Student: The target is a periplasmic divalent cation tolerance protein from Gammaproteobacteria: MKPLMVLCSAPTSELAQEIASGLIKERLAACVQILPQMQSFYHWQGKVESASEYLLLIKTNTSQYSTVESYIQITHEYQVPEIIAIDISHGLPQYLTWLNGEVSV

The starting binder is a nanobody: DVQLVESGGGVVQPGGSLRLSCVASGYTVSSYAHGWYRQAPGKEREKVAHILKDGRTFYADSAKGRFTISRDESKNTVYLQMNSLRPEDTAAYYCRAVDSDLMGFYWGQGTLVTVSS

Modelled complex:
Amino acid sequence: MKPLMVLCSAPTSELAQEIASGLIKERLAACVQILPQMQSFYHWQGKVESASEYLLLIKTNTSQYSTVESYIQITHEYQVPEIIAIDISHGLPQYLTWLNGEVSV
Amino acid sequence: DVQLVESGGGVVQPGGSLRLSCVASGYTVSSYAHGWYRQAPGKEREKVAHILKDGRTFYADSAKGRFTISRDESKNTVYLQMNSLRPEDTAAYYCRAVDSDLMGFYWGQGTLVTVSS
């Protein structure tokens, strides 16, 4: 299974923590890091909007991605939450083995 | 269009059981992810259980081992079987549906559950 990093934004620390703890408890991710508060800028409905948000760095793999996506969607309060994945092209072999072992069924 | 109608709430003694129903219309129940949420007076709405499109289920710690979420495609209904009910389970229970393809999510109107002696 190929390792993935999934990025997800949450509007509150409480929601970020709920998503992170749930993903870990259900073994959908090996590790979730929540970064400090950030500012997001984007267009929405024809206007430039800004918001304070929290970024989640979610370490998982290709076998769990669709479940991670669905879990975040049902948990998140946004209708269209930011959920995107980046391939982990390289990593310490022992770390990648651990990652896949933690998210394996 | 899309509607969710909850039923099955009521008054039950501690240790009792109830089955909540969420009848969906306007879509096929297996096409969406669903969740049961609850809100006690003066508290925030909290997650109870989820069922994903592929049928995988997830539970809050407070529900694990006592509640079971399921769905019946022939009746287009999502269920929450609640066993070993406790007074702290007293709340309004809401069904939620999420469709990632149409970018929509929907709530039912809720059904009251009261656990009291």

How does it sit on the target?

Tutor: The model cannot place it reliably. All structures and outcomes here are computed, not measured, and real binding may differ. Residues are numbered sequentially along each chain, not by an antibody scheme.

Student: The first variant changes the binder's serine 100 to leucine and methionine 103 to glycine, both in CDR3 and without dependable contacts. What happens?

Tutor: Predicted binding is improved, making this the incumbent, the best design so far and the base for further edits. Leu100 rests against target Ser70 and Gln73, its backbone hydrogen bonding to Gln73, while Gly103 grazes target Gln79. Added packing or reduced bulk could help, but neither edit can be credited alone.

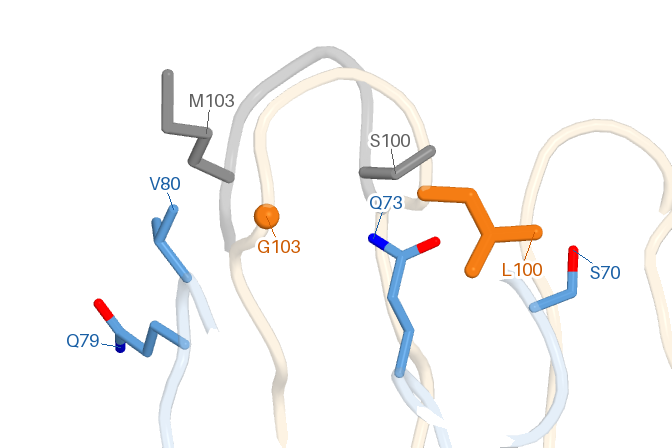
Serine 100 to leucine and methionine 103 to glycine, with old side chains gray, new ones orange, and target Ser70, Gln73, Gln79 and Val80 blue. In every panel, a dashed line is a polar contact in that particular model; the text goes by what most predictions agree on, which may be fewer bonds.

Student: What about leucine 100 to isoleucine, against that same Ser70 and Gln73?

Tutor: Predicted binding is essentially unchanged, so the incumbent keeps leucine. Isoleucine makes the same contacts, suggesting that either branching pattern fits.

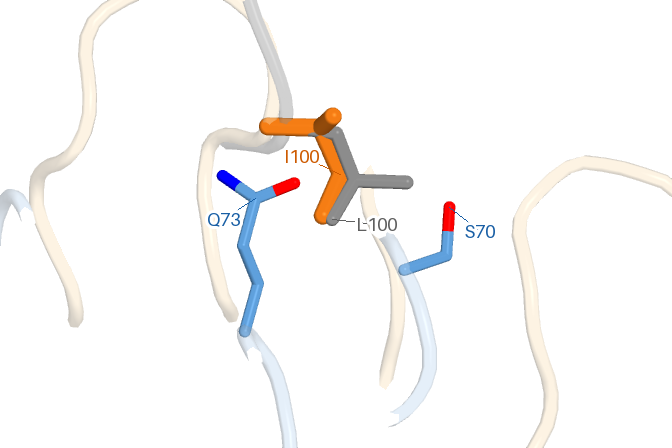
Leucine 100 to isoleucine, beside target Ser70 and Gln73.

Student: In CDR1, Gly35 just brushes target Ile74. How does glycine 35 to tryptophan fare?

Tutor: That variant is far less likely to bind, by the model, and has no reliable placement. There is probably no room for a bulky indole ring.

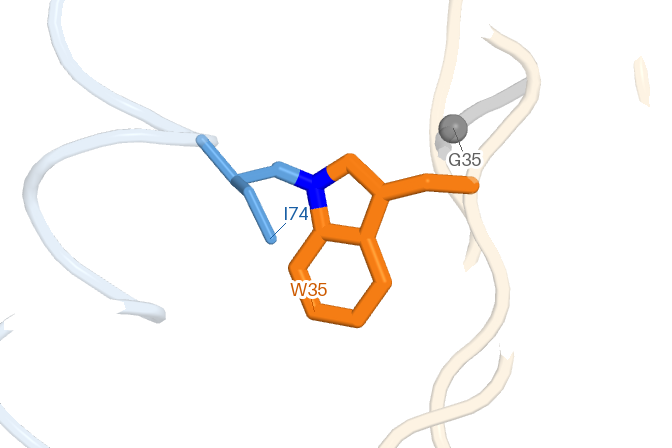
Glycine 35 to tryptophan, with target Ile74.

Student: His50 in CDR2 lies against target Ile74. What does histidine 50 to aspartate do?

Tutor: It improves predicted binding and joins the incumbent. Asp50 still meets Ile74, and binder Leu52 now does too, although binder Tyr37 loses its hydrogen bond to that residue's backbone. The smaller side chain may let CDR2 settle closer to this hydrophobic spot.

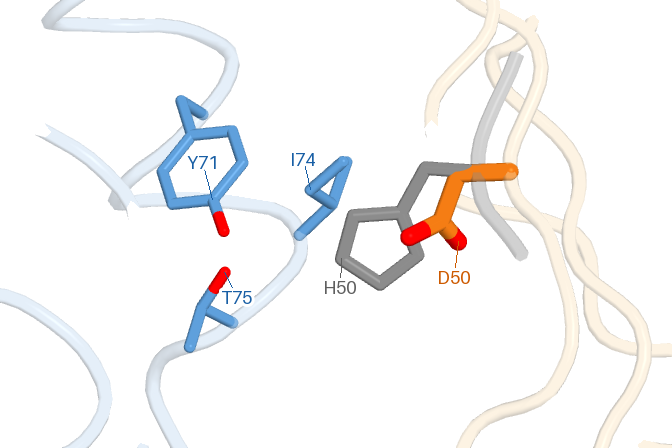
Histidine 50 to aspartate, with target Tyr71, Ile74 and Thr75.

Student: And leucine 102 to threonine, at a CDR3 position with no consistent target contact?

Tutor: Predicted binding is reduced, so leucine stays. Thr102 skims target Gln79 and Val80, and the binder's Tyr37 regains its hydrogen bond, but its Phe105 loses contact with target Tyr78. Leucine may support a loop shape that brings those aromatic residues together.

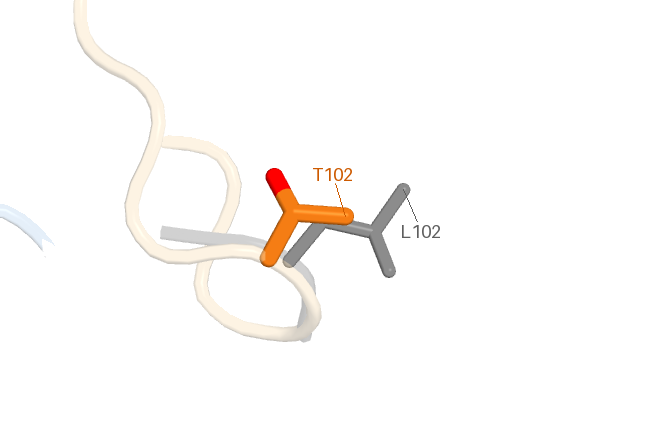
Leucine 102 to threonine, with no target residue near enough to draw.

Student: Phe58 in CDR2 nestles against target Glu26, Leu28 and Tyr71. What follows from phenylalanine 58 to valine?

Tutor: A large reduction in predicted binding, with no dependable arrangement of the complex. Valine is hydrophobic too, but probably too short to span the surface that the ring covers.

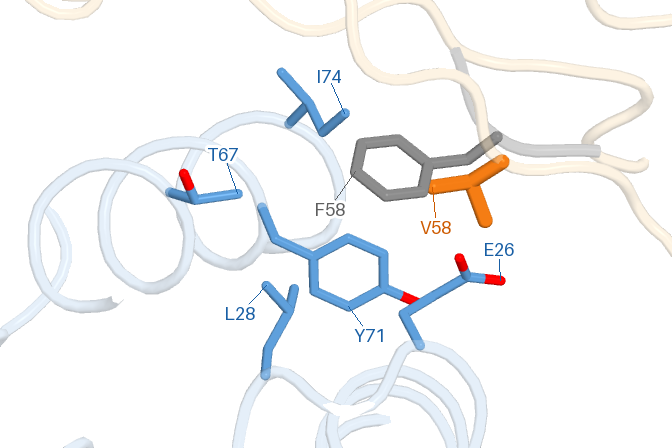
Phenylalanine 58 to valine, with target residues including Glu26, Leu28 and Tyr71.

Student: The incumbent's Leu100 touches target Gln73 and hydrogen bonds to it through the backbone. What about leucine 100 to arginine?

Tutor: By the model, this variant is much less likely to bind, and its position becomes uncertain. A long, charged side chain may be hard to accommodate where compact, nonpolar leucine and isoleucine fit.

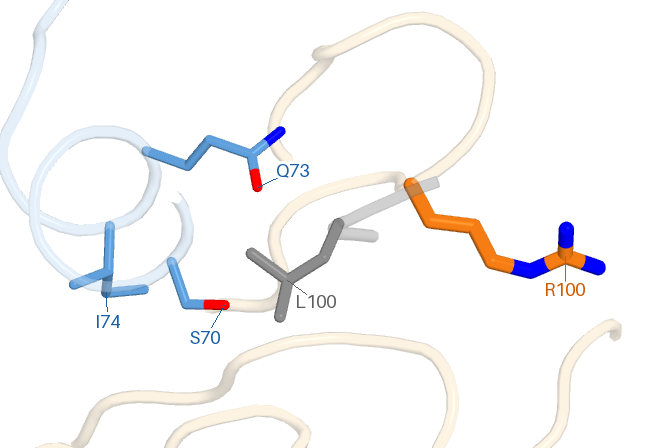
Leucine 100 to arginine, with target Ser70, Gln73 and Ile74.

Student: How about phenylalanine 58 to tryptophan, changing the ring that meets target Glu26, Leu28 and Tyr71?

Tutor: Predicted binding is sharply reduced, and no trustworthy pose emerges. Being aromatic is apparently not enough, and the larger ring may not fit.

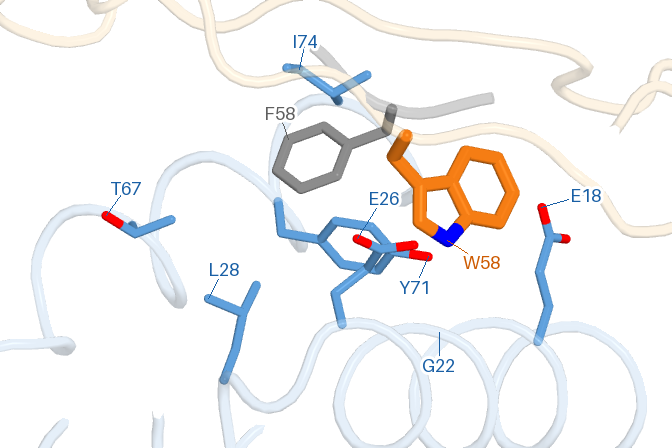
Phenylalanine 58 to tryptophan, with target residues including Glu26, Leu28, Tyr71 and Ile74.

Student: Asp54 in CDR2 has no regular partner on the target. What does aspartate 54 to asparagine bring?

Tutor: Improved predicted binding, and a new incumbent. Asn54 hydrogen bonds to target Thr67. The amide keeps roughly the same size while removing a negative charge and adding a hydrogen bond donor, and either change could help.

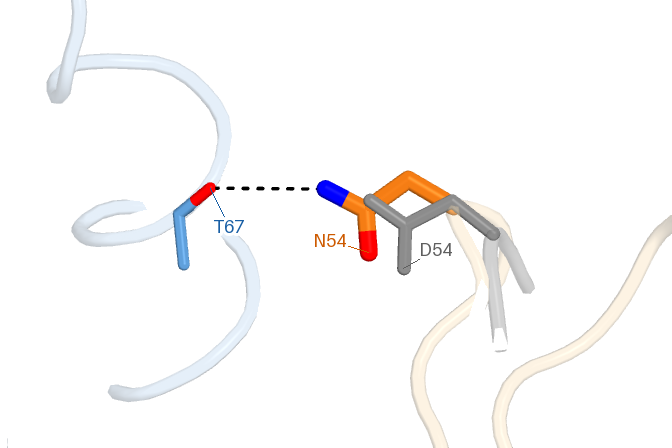
Aspartate 54 to asparagine, with target Thr67.

Student: Val98 in CDR3 leans on target Ile74. How does valine 98 to leucine turn out?

Tutor: The model makes it less likely to bind, so valine remains. Leu98 reaches target Gln73 as well as Ile74, so the contacts do not explain the decline.

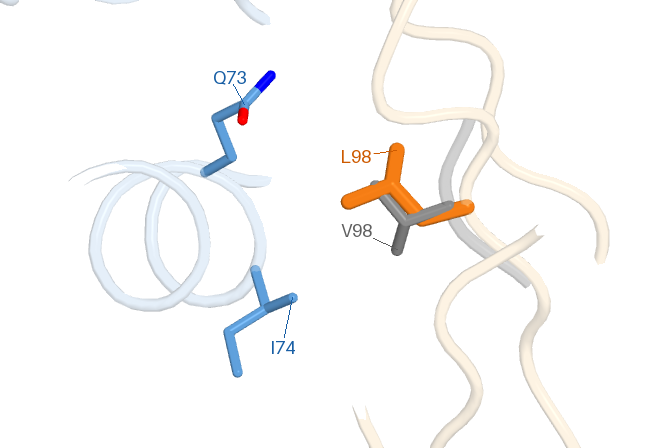
Valine 98 to leucine, with target Gln73 and Ile74.

Student: Another variant combines tyrosine 32 to tryptophan with aspartate 50 to histidine. Tyr32 in CDR1 has no lasting contact, while Asp50 meets target Ile74. What is the result?

Tutor: Predicted binding is reduced, and neither edit is kept. Trp32 also finds no steady partner. His50 touches Ile74, but binder Leu52 no longer does. That agrees with the earlier preference for aspartate, though tryptophan may contribute.

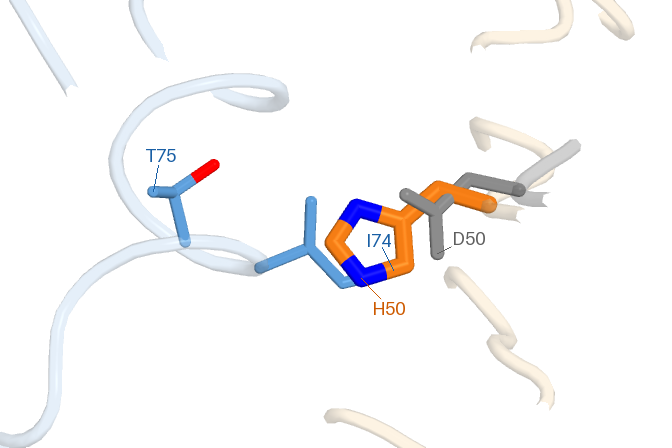
Aspartate 50 to histidine, with target Ile74 and Thr75.

Student: Leu52 in CDR2 sits against target Ser70 and Ile74. What about leucine 52 to isoleucine?

Tutor: This variant is more likely to bind, by the model, and becomes the incumbent. Ile52 keeps those partners. Binder Arg56 gains a salt bridge with target Glu26, and target Ile74 gains contact with binder Phe58 while losing it with binder Val98. Branching nearer the backbone may shift CDR2 into a better fit.

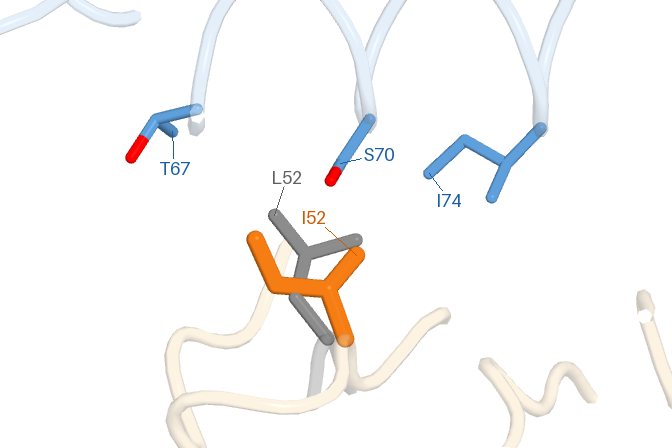
Leucine 52 to isoleucine, with target Thr67, Ser70 and Ile74.

Student: Arg96 in CDR3 hydrogen bonds to the backbone of target Ile74. What happens with arginine 96 to leucine?

Tutor: Predicted binding is greatly reduced, and the model cannot settle on a placement. Leucine's side chain cannot donate a hydrogen bond, so the edit probably removes an anchor.

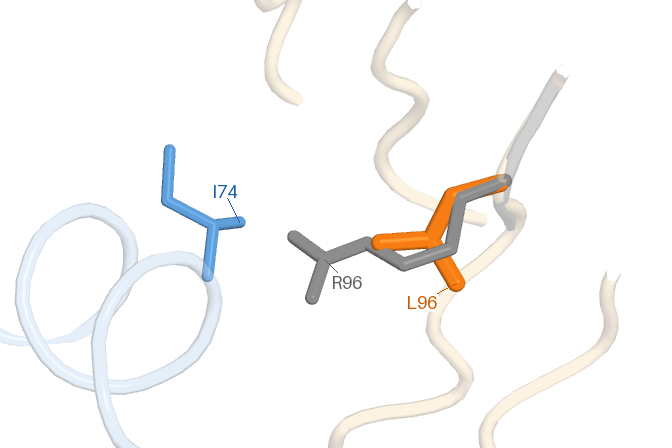
Arginine 96 to leucine, laid onto the earlier design's pose, with target Ile74.

Student: Binder Asn54 now only grazes target Thr67, while Phe58 contacts target Glu26, Leu28, Tyr71 and Ile74. What of asparagine 54 to proline together with phenylalanine 58 to isoleucine?

Tutor: The pair strongly reduces predicted binding. Pro54 has no stable contact, and Ile58 keeps Glu26 and Tyr71 but loses Leu28 and Ile74. Binder Ile52, Arg56 and Val98 gain contact with target Tyr71, Thr67 and Ile74 respectively, without compensating. Losing the ring is a plausible cause, but proline could also distort the loop.

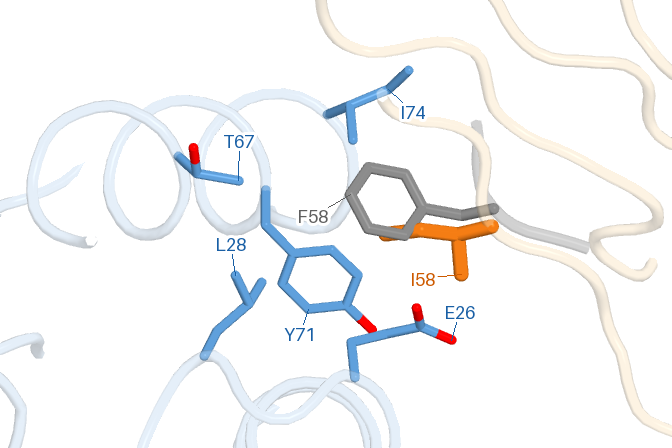
Phenylalanine 58 to isoleucine, with target Glu26, Leu28, Thr67, Tyr71 and Ile74.

Student: And leucine 100 to proline, where leucine has both packing and a backbone hydrogen bond with target Gln73?

Tutor: Binding is far less likely, by the model. The hydrogen bond survives, but the packing disappears. Proline may lack the reach, or constrain CDR3 unfavorably.

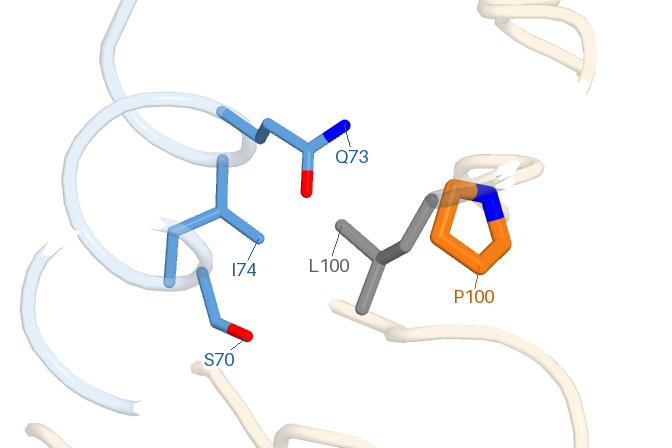
Leucine 100 to proline, with target Ser70, Gln73 and Ile74.

Student: What does phenylalanine 58 to histidine do at the patch formed by target Glu26, Leu28, Tyr71 and Ile74?

Tutor: Predicted binding is heavily reduced, leaving no credible pose. The smaller, more polar ring probably suits this largely hydrophobic patch poorly. Together with the other replacements, this suggests that size, shape and nonpolar character all matter.

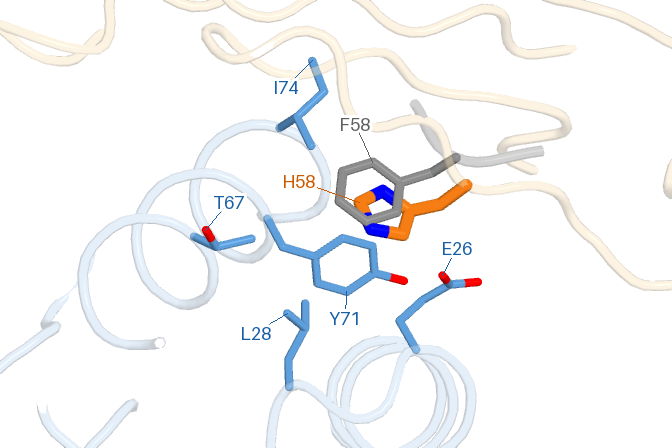
Phenylalanine 58 to histidine, with target Glu26, Leu28, Thr67, Tyr71 and Ile74.

Student: Which design is best overall?

Tutor: The incumbent carrying Asp50, Ile52, Asn54, Leu100 and Gly103: DVQLVESGGGVVQPGGSLRLSCVASGYTVSSYAHGWYRQAPGKEREKVADIIKNGRTFYADSAKGRFTISRDESKNTVYLQMNSLRPEDTAAYYCRAVDLDLGGFYWGQGTLVTVSS

Its predicted binding is greatly improved over the start, with moderate confidence in the modelled interface.

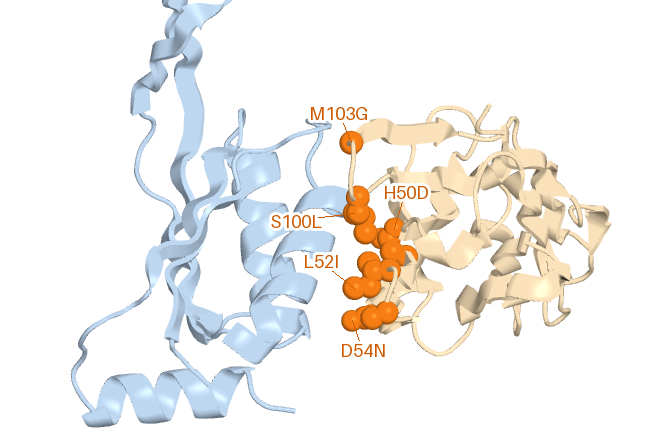
The whole final complex, with the target pale blue, the binder pale orange, and side chains that differ from the start as orange spheres.

Student: So what does this target want from a binder?

Tutor: The predictions favor covering the target's helix around Ser70, Gln73 and Ile74, along with its neighboring surfaces. In the binder's CDR2, that means small Asp50 and branched Ile52 against Ile74, neutral Asn54, positive Arg56 paired with target Glu26, and a phenylalanine ring at 58. In CDR3, they favor Arg96 hydrogen bonding to the target backbone, leucine or isoleucine at 100, and Phe105 lying along target Glu77, Tyr78 and Gln79, with Val98 and Leu102 retained. They argue most strongly against tryptophan at 35, leucine at 96, arginine or proline at 100, and smaller, larger or more polar substitutes for Phe58.